The target is a LysM domain-containing protein from Micrococcales.

Target sequence: MHPPAPVARLVTGPSAPASTEVVVHRGDSLWTIARRDLGPGATDTEVAAAWPHWYAANRDVIGPDPDLLRPGQRLRAPVGAHP

Starting nanobody, numbered sequentially along the chain: QVQLVESGGGSVQAGGSLRLSCVASGDTSSILIVGWFRQAPGKEREGVAALIIVVGETYYADSVKGRFTVSLDNAKNTVYLQMNSLKPEDTALYYCAAWVFSPGRRPPRAGKRYWGQGTQVTVSA

Backbone model:
């Protein structure tokens, strides 16, 4: 039996990951991370609404203070928390 | 603007209970997260609990899990910290803090934050 042909990595299952992971950089806040995730067209109002969901998704990594991030922490992007 | 006033501190014996209140006034509909913090003599301030109002979820530090409970009374604009099974190690000045909706860049902080003045909790052996 020969080994199978090289596997094409493009064939993935229908379940995409519910969130993406980002690494905290020096000087980051949940504001800056949320803005980066939303992209260059995001308004300050959209960012202001988004960052608490980043805290909620990562509260066990971040701890009790949403402003205490450490460079190198890995955070998960929030997935839709809406009905 | 948001103002926060803590109350409910006092002295109790170990094993006792206290309930702290954090009464918010001003633009209270803008409050997204309320956190409880404490600072004991000779130690750095530490967070003990948080209520993430936007999603209705809570967080507790390991040192207080199972003993402390955060709750919200929207009608009174008050967040409570129920503290049960108190230990001398819980002795500290307790503060609440609120993070509010405020469009605009906020490095190094995620949002606009307000502090209360603090209320003392003393637990005797």
């Amino acid at each position: 039996m020969h080994p199978p042909a090289p596997v094409a990595r493009l064939v993935t299952g229908p379940s995409a990951p519910a969130s993406t992971e980002v690494v905290v950089h020096r000087g980051d806040s949940l504001w800056t991370i949320a803005r980066r995730d939303l992209g260059p067209g995001a308004t300050d109002t959209e960012v202001a609404a988004a960052w608490p969901h980043w805290y909620a998704a990562n509260r066990d990594v971040i701890g009790p203070d949403p402003d205490l991030l450490r460079p190198g922490q890995r955070l998960r992007a929030p997935v839709g928390a809406h009905p | 603007q948001v103002q926060l006033v803590e109350s409910g501190g006092g002295s109790v014996q170990a094993g006792g209970s206290l309930r702290l209140s954090c009464v918010a006034s001003g633009d209270t509909s803008s409050i997204l997260i309320v956190g409880w913090f404490r600072q004991a003599p000779g130690k750095e301030r530490e967070g003990v609990a948080a209520l993430i109002i936007v999603v209705g979820e809570t967080y507790y530090a390991d040192s207080v899990k199972g003993r402390f409970t955060v709750s919200l009374d929207n009608a009174k604009n008050t967040v409570y910290l129920q503290m049960n099974s108190l230990k001398p190690e819980d002795t500290a000045l307790y503060y609440c803090a609120a993070w509010v909706f405020s469009p605009g860049r906020r490095p190094p902080r995620a949002g606009k934050r307000y502090w209360g003045q603090g209320t003392q909790v003393t637990v005797s052996a």

All structures here are computed, and each binding outcome reflects an assessment of the predicted interface rather than a measurement.

The first mutant is S29D+S30R+Y59L. Neither binder serine has a steady partner, while Y59 lies against target R59, G63 and P64. The combination is predicted to improve binding and becomes the parent sequence. Binder L59 keeps those partners and adds target Y55, though a few contacts lapse elsewhere. Since the other new residues stay off the target, leucine meeting the aromatic ring is the likeliest explanation, but it is not tested alone.

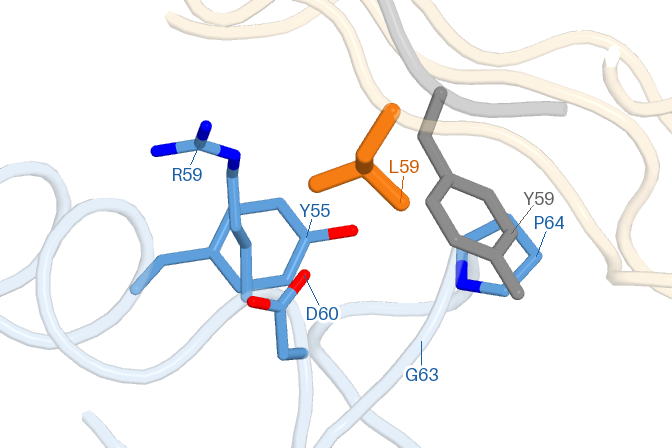
Binder Y59L near target Y55, R59, G63 and P64, with the old side chain gray, the new one orange and target residues blue. Throughout, dashed lines are the polar contacts of just the one model drawn; the text counts only contacts that most of the models share.

In I52T+F101M+G111P, binder I52 starts against target Y55 and A56, F101 against target T45 and A48, and G111 at the edge of target W51. The predicted effect is strongly negative. Binder T52 keeps only Y55 and M101 only A48, while P111 meets target W31 and W51. Binder L59 also loses target G63 and P64. A smaller, polar residue at 52 may cover the helix poorly, or proline may distort CDR3.

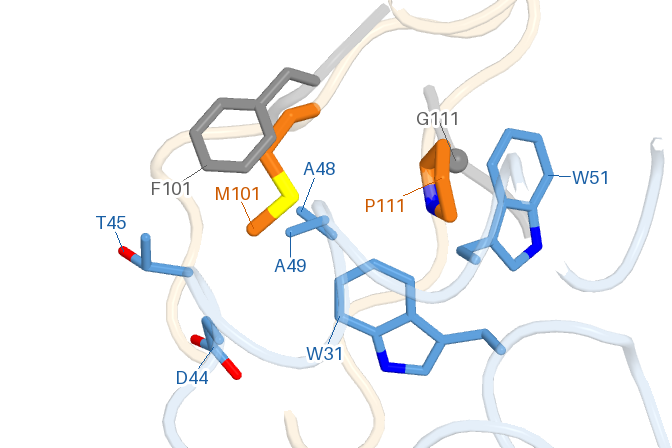
Binder F101M and G111P with target W31, T45, A48 and W51.

L59Y+G104Y replaces the leucine beside target Y55 and a glycine whose backbone hydrogen-bonds to target D44. This mutant comes out far behind in the prediction. Binder Y59 misses target Y55, and Y104 finds no lasting partner. Either loss could matter, and new contacts with target M1 and P3 apparently do not compensate.

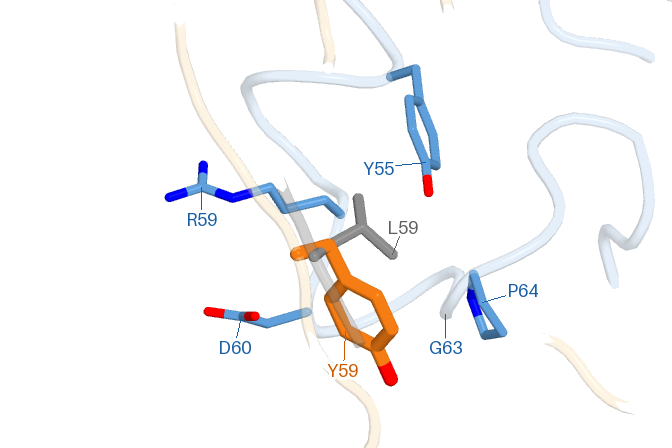
Binder L59Y beside target Y55, R59, G63 and P64.

S102L+R113W changes two CDR3 residues: S102 grazes target W31, and R113 forms a salt bridge with target D67. The pair is predicted to impair binding severely. Binder L102 has no steady contact, W113 settles against target W51 and P66, and the pose shifts. Binder L32, F37 and I52 lose target P52, D65 and Y55, respectively, suggesting that the bulky indole displaces the surrounding interface.

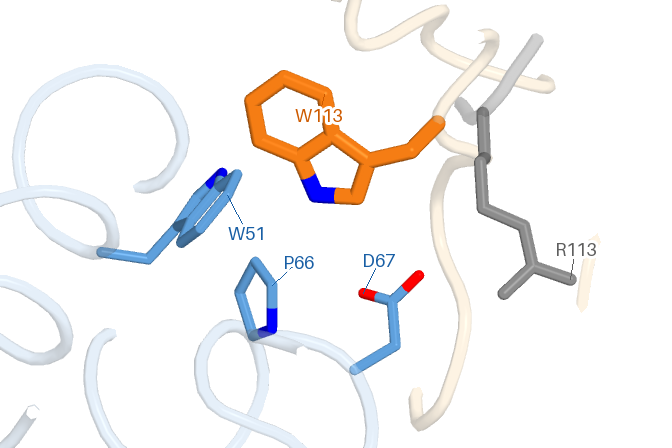
Binder R113W with target W51, P66 and D67.

I52R+F101Y alters the isoleucine on target Y55 and A56 and the phenylalanine on target T45 and A48. It is predicted to diminish binding greatly. The binder cannot be placed reliably, so there are no new contacts to interpret. A long, charged arginine may suit the nonpolar site poorly, though the added tyrosine hydroxyl could also contribute.

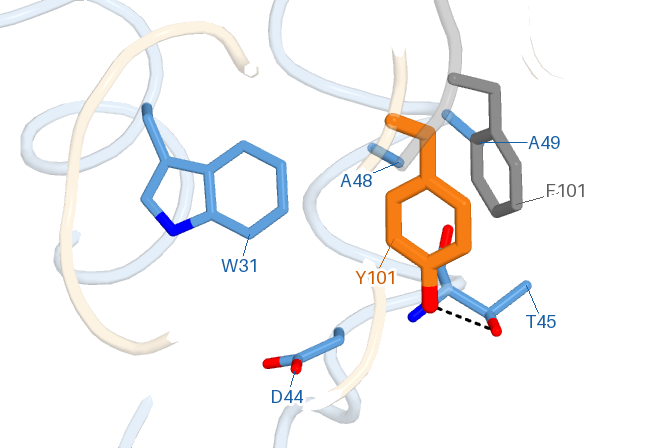
Binder F101Y with target W31, D44, T45 and A48.

Next is R109I+A110S. Binder R109 rests on target D67, while A110 touches target W51 and makes backbone hydrogen bonds to both of those residues. Predicted binding is about unchanged, and the parent sequence stays. Binder I109 only brushes target W31. Binder S110 loses the D67 bond but keeps its W51 interactions and adds W31, so another small side chain seems acceptable here.

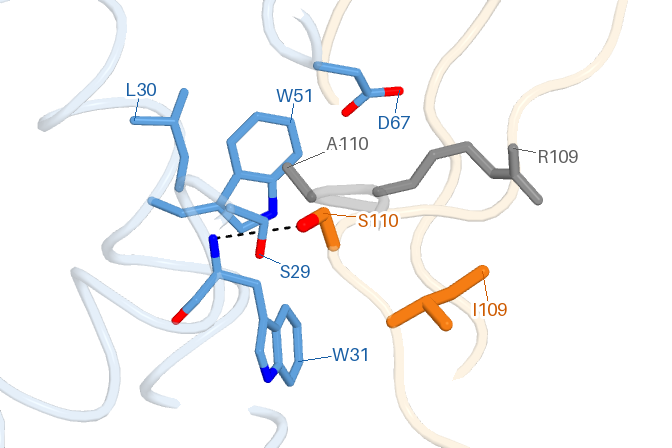
Binder R109I and A110S near target W31, W51 and D67.

I33V+L59Y shortens a CDR1 residue touching target W51, Y55 and P66, and again replaces the leucine beside Y55. The predicted effect is large and negative. Binder V33 no longer reaches target P66, and Y59 lacks the contact with target Y55. Both mutants restoring this tyrosine share that loss, which points toward position 59 without isolating it.

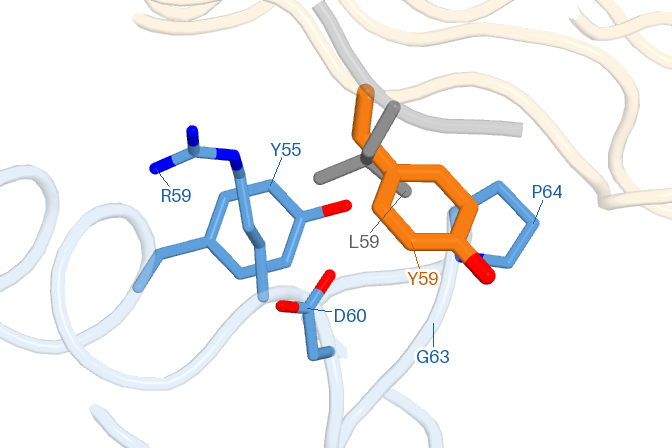
Binder L59Y among target Y55, R59, G63 and P64.

P107G+P108G removes two CDR3 prolines, the first against target T32 and the second skimming target S29 and D67. The mutant comes out roughly level in the prediction and is not kept. Neither glycine holds the target. Binder A110 exchanges packing against target W51 for W31 and loses its bond to target D67, while binder R113 gains a salt bridge to target D65. The looser loop may simply trade comparable interactions.

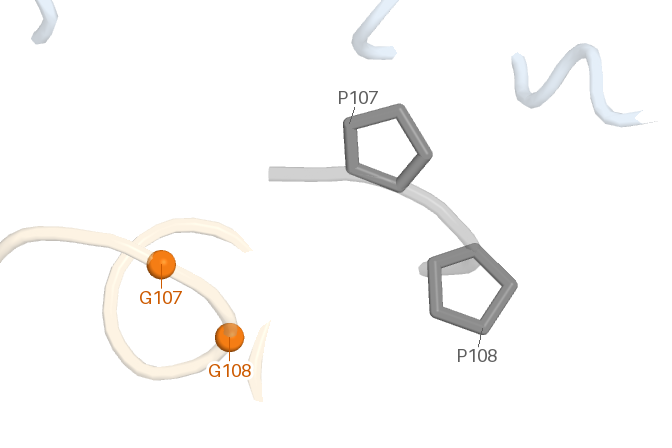
Binder P107G and P108G, with the old binder overlaid on the new pose and no target residue near enough to draw.

I33V+R106P pairs the trimming of the isoleucine on target W51, Y55 and P66 with replacement of an arginine that has no steady partner. It is predicted to boost binding, and both replacements carry forward. Binder V33 retains target W51 and Y55, I52 gains target P52, and P106 stays off the surface. Proline might stiffen CDR3 usefully, but the contacts do not settle the cause. Valine's acceptability here casts further suspicion on L59Y in the earlier pairing.

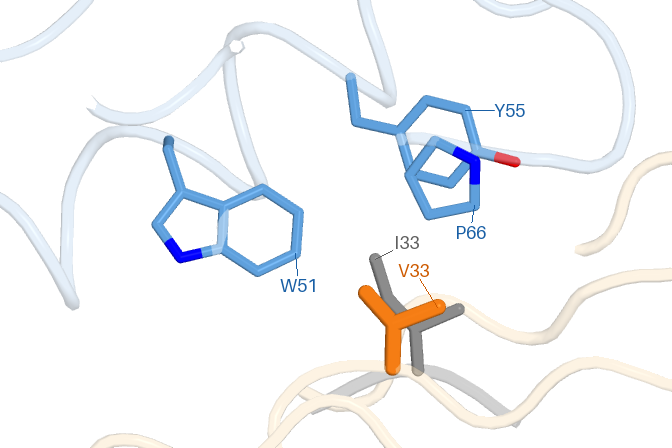
Binder I33V with target W51, Y55 and P66.

A50L+A110V enlarges two binder alanines: A50 sits against target Y55 and P64, and A110 bonds through its backbone to target W51 and D67. The mutant falls far behind the new parent sequence in the prediction. Binder L50 keeps the same partners, whereas V110 reaches target L30 but loses the W51 hydrogen bond. A branched side chain may hold the backbone away, although crowding at 50 is also possible.

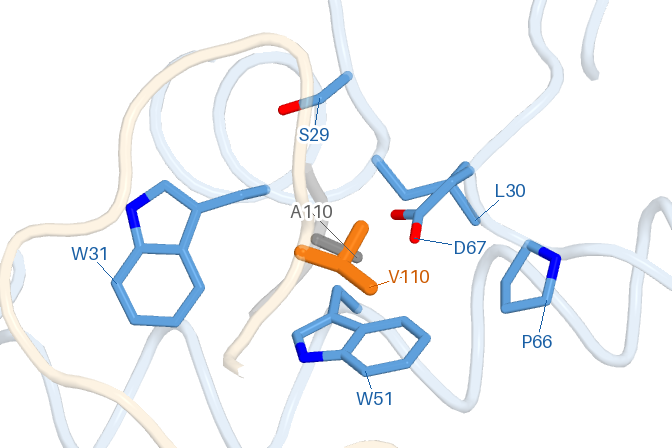
Binder A110V near target L30, W51 and D67.

In W99Y+F101M+P103R, binder W99 initially contacts target W51, P66 and D67, hydrogen-bonding to the last. Binder F101 touches target T45 and A48, and P103 grazes target D44. The set is predicted to impair binding. Binder Y99 preserves the hydrogen bond but not the packing against D67, M101 shifts to target A48 and A49, and R103 finds no partner. Reduced aromatic surface is a plausible cause.

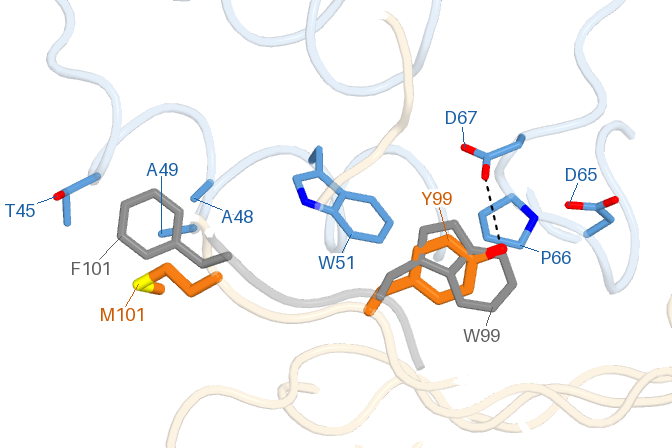
Binder W99Y and F101M with target A48, A49, W51, P66 and D67.

L59H+W99F changes the leucine spanning target Y55, R59, G63 and P64 and the tryptophan bonded to target D67. The predicted effect is sharply negative. Binder H59 loses Y55, and F99 keeps its neighbors but has no side-chain donor for the hydrogen bond. Both losses may count, despite new polar contacts with target S29 and D65.

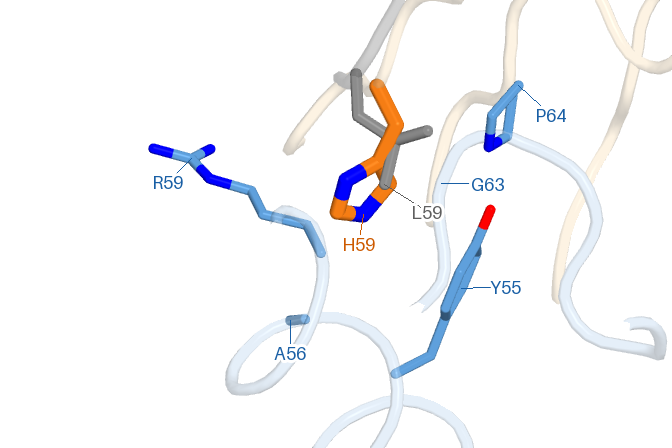
Binder L59H beside target Y55, R59, G63 and P64.

V54G+P108R replaces a CDR2 valine resting on target H53 and a proline just reaching target S29. This mutant comes out ahead in the prediction and becomes the parent sequence. Binder G54 only skims target P3, and R108 target G27 and S29. Binder V55 takes over target H53 and E57 gains target A56, although the contact with target P64 from binder L59 and the salt bridge from binder R113 disappear. Glycine may let CDR2 settle along the helix, but arginine's share is unresolved.

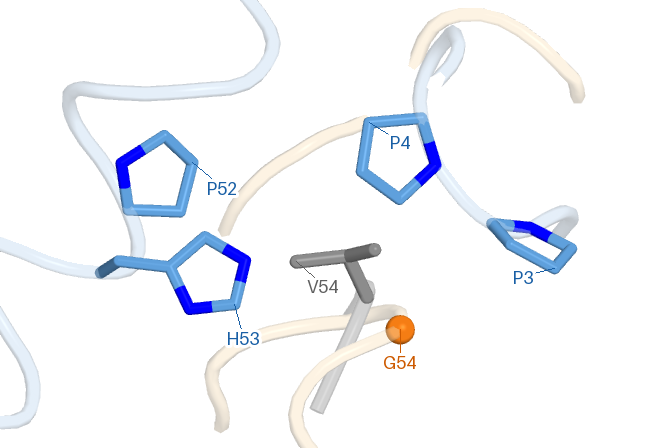
Binder V54G near target P3, P4, P52 and H53.

I31R+L59D+R105Y involves binder I31, on target M1; L59, on target Y55, R59 and G63; and the unengaged binder R105. It is predicted to diminish binding substantially. Neither R31 nor Y105 holds the target, and binder D59 loses Y55. Aspartate forms no salt bridge with target R59, consistent with a site that prefers nonpolar bulk, though losing M1 may also matter.

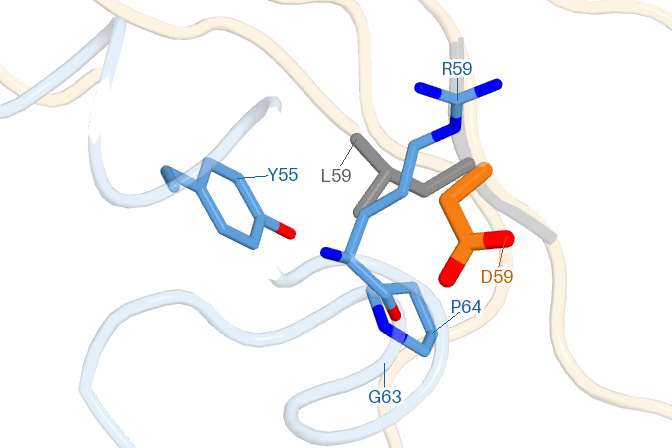
Binder L59D with target Y55, R59, G63 and P64.

V33P+A110V acts on two binder neighbors of target W51, the valine also touching target Y55 and the alanine also bonding to target D67. The prediction puts it far behind. Binder P33 trades Y55 for target P66, V110 loses its backbone hydrogen bonds, and W99 separates from target W51. Valine again looks too bulky at 110, while proline may disturb CDR1.

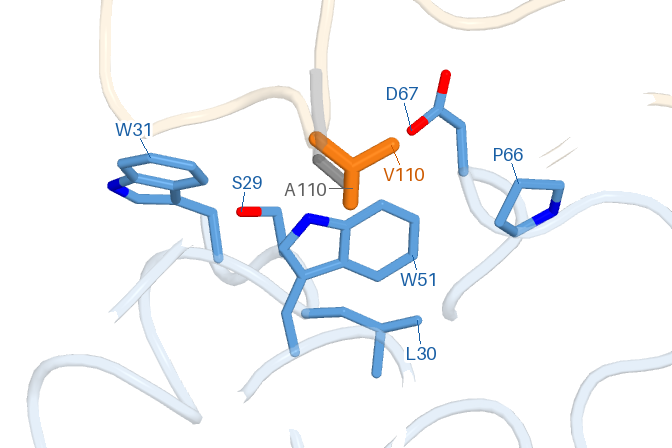
Binder A110V among target L30, W51, P66 and D67.

G54E+F101M replaces the glycine near target P3 and the phenylalanine now spanning target W31, D44, T45 and A48. The predicted effect is about neutral, so the parent sequence stands. Binder E54 hydrogen-bonds to target H53, M101 touches target A48 and A49, and R113 regains its salt bridge to target D67. Either methionine is adequate or the polar gains offset its narrower reach.

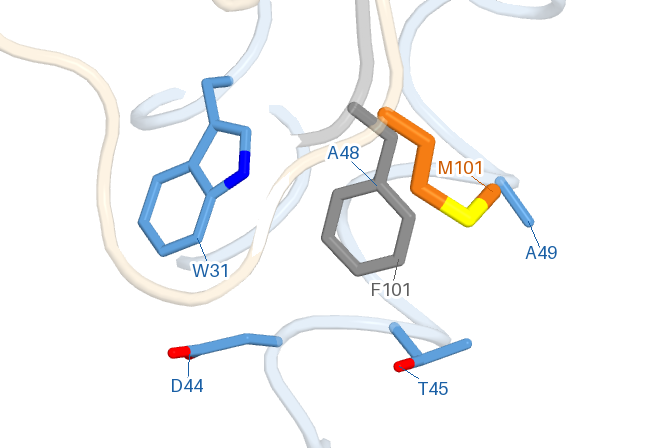
Binder F101M with target W31, D44, T45, A48 and A49.

In I52L+G111E, the binder isoleucine starts on target P52, Y55 and A56, and the glycine lightly touches target W51. The pair is predicted to impair binding heavily. Binder L52 keeps the same partners and E111 only brushes target W31 and W51, but binder A110 loses its W51 hydrogen bond. A carboxylate beside these tryptophans may unsettle the loop, though leucine's different shape cannot be excluded.

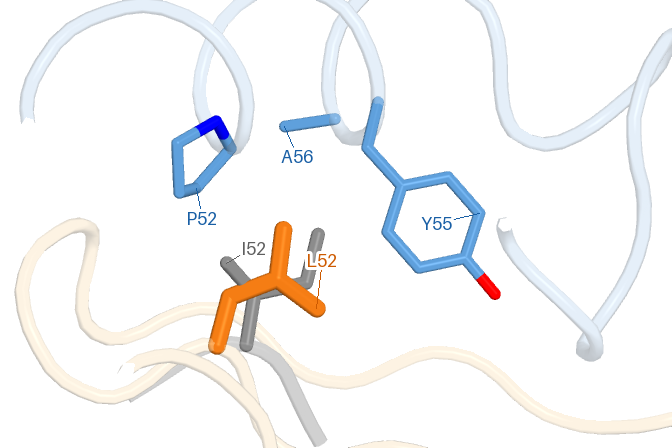
Binder I52L against target P52, Y55 and A56.

V34A+A110G shrinks the valine touching target M1 and the alanine bonded to target W51 and D67. The predicted effect is strongly negative. Binder A34 loses M1, and G110 retains only the backbone bond to W51. Earlier mutants tolerate losing the D67 bond, so the missing methyl group, extra flexibility or the change at 34 seem likelier causes.

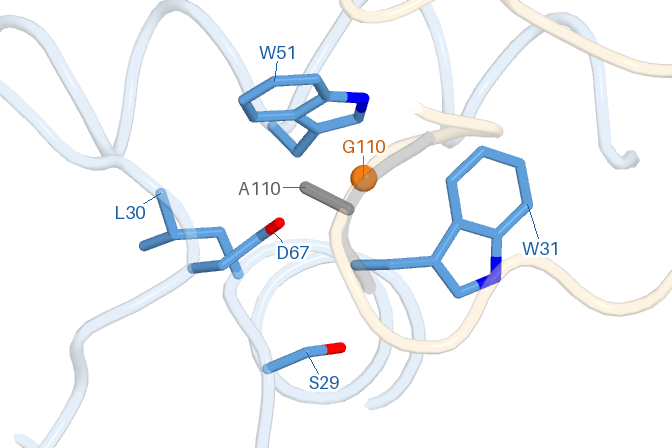
Binder A110G near target L30, W31, W51 and D67.

G54Y+T58Q+R108L changes residues with only glancing contacts: binder G54 with target P3, T58 with target R59, and R108 with target G27 and S29. It comes out behind in the prediction. Binder Y54 meets target H53, Q58 makes a backbone bond to target R59, and L108 remains peripheral. Binder F101 loses target W31, but the contacts, mostly gains, do not clearly explain the result.

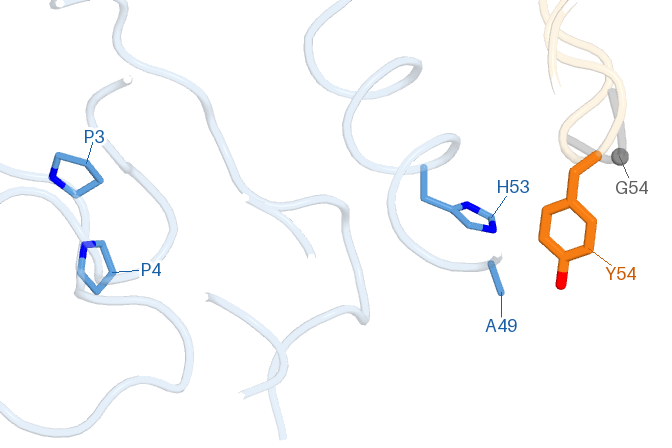
Binder G54Y with target P3, P4, A49 and H53.

The best design carries S29D+S30R+I33V+V54G+Y59L+R106P+P108R. It has a confidently modelled interface and comes out far ahead of the starting nanobody in the prediction.

Final sequence: QVQLVESGGGSVQAGGSLRLSCVASGDTDRILVVGWFRQAPGKEREGVAALIIGVGETLYADSVKGRFTVSLDNAKNTVYLQMNSLKPEDTALYYCAAWVFSPGRPPRRAGKRYWGQGTQVTVSA

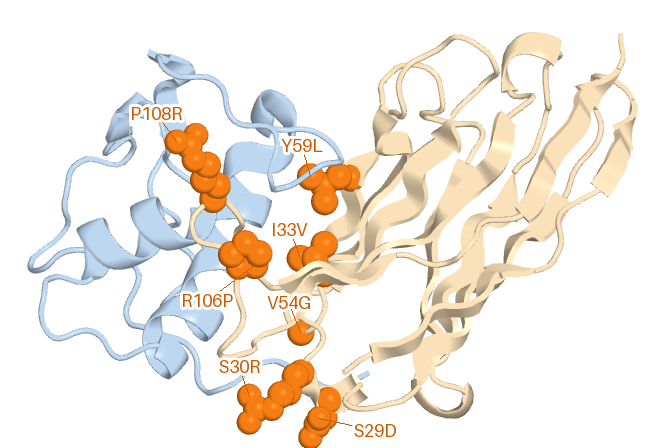
The whole final complex, with the target pale blue, the binder pale orange and side chains that differ from the start as orange spheres.

The predictions favor closely fitted nonpolar side chains around target W51 and Y55. Binder V33 touches both, I52 covers target P52, Y55 and A56, and leucine at binder 59 reaches Y55 where tyrosine, histidine and aspartate do not. In CDR3, they favor tryptophan at 99, which combines broad packing with a hydrogen bond to target D67, and alanine or serine at 110, whose backbone bonds to target W51. Binder F101 covers the patch around target A48, with methionine tolerated in one setting. Salt bridges join binder E57 to target R59 and binder R109 to target D67, while CDR1 and framework residues hold target M1.

Because the replacements come in groups, individual preferences remain inferences. Glycine at binder 54, proline at 106 and arginine at 108 accompany predicted gains with little direct contact, perhaps through loop shape. The predictions argue against polar or charged residues at binder 52 and 59, smaller rings at 99, valine or glycine at 110, proline or glutamate at 111, and tryptophan at 113.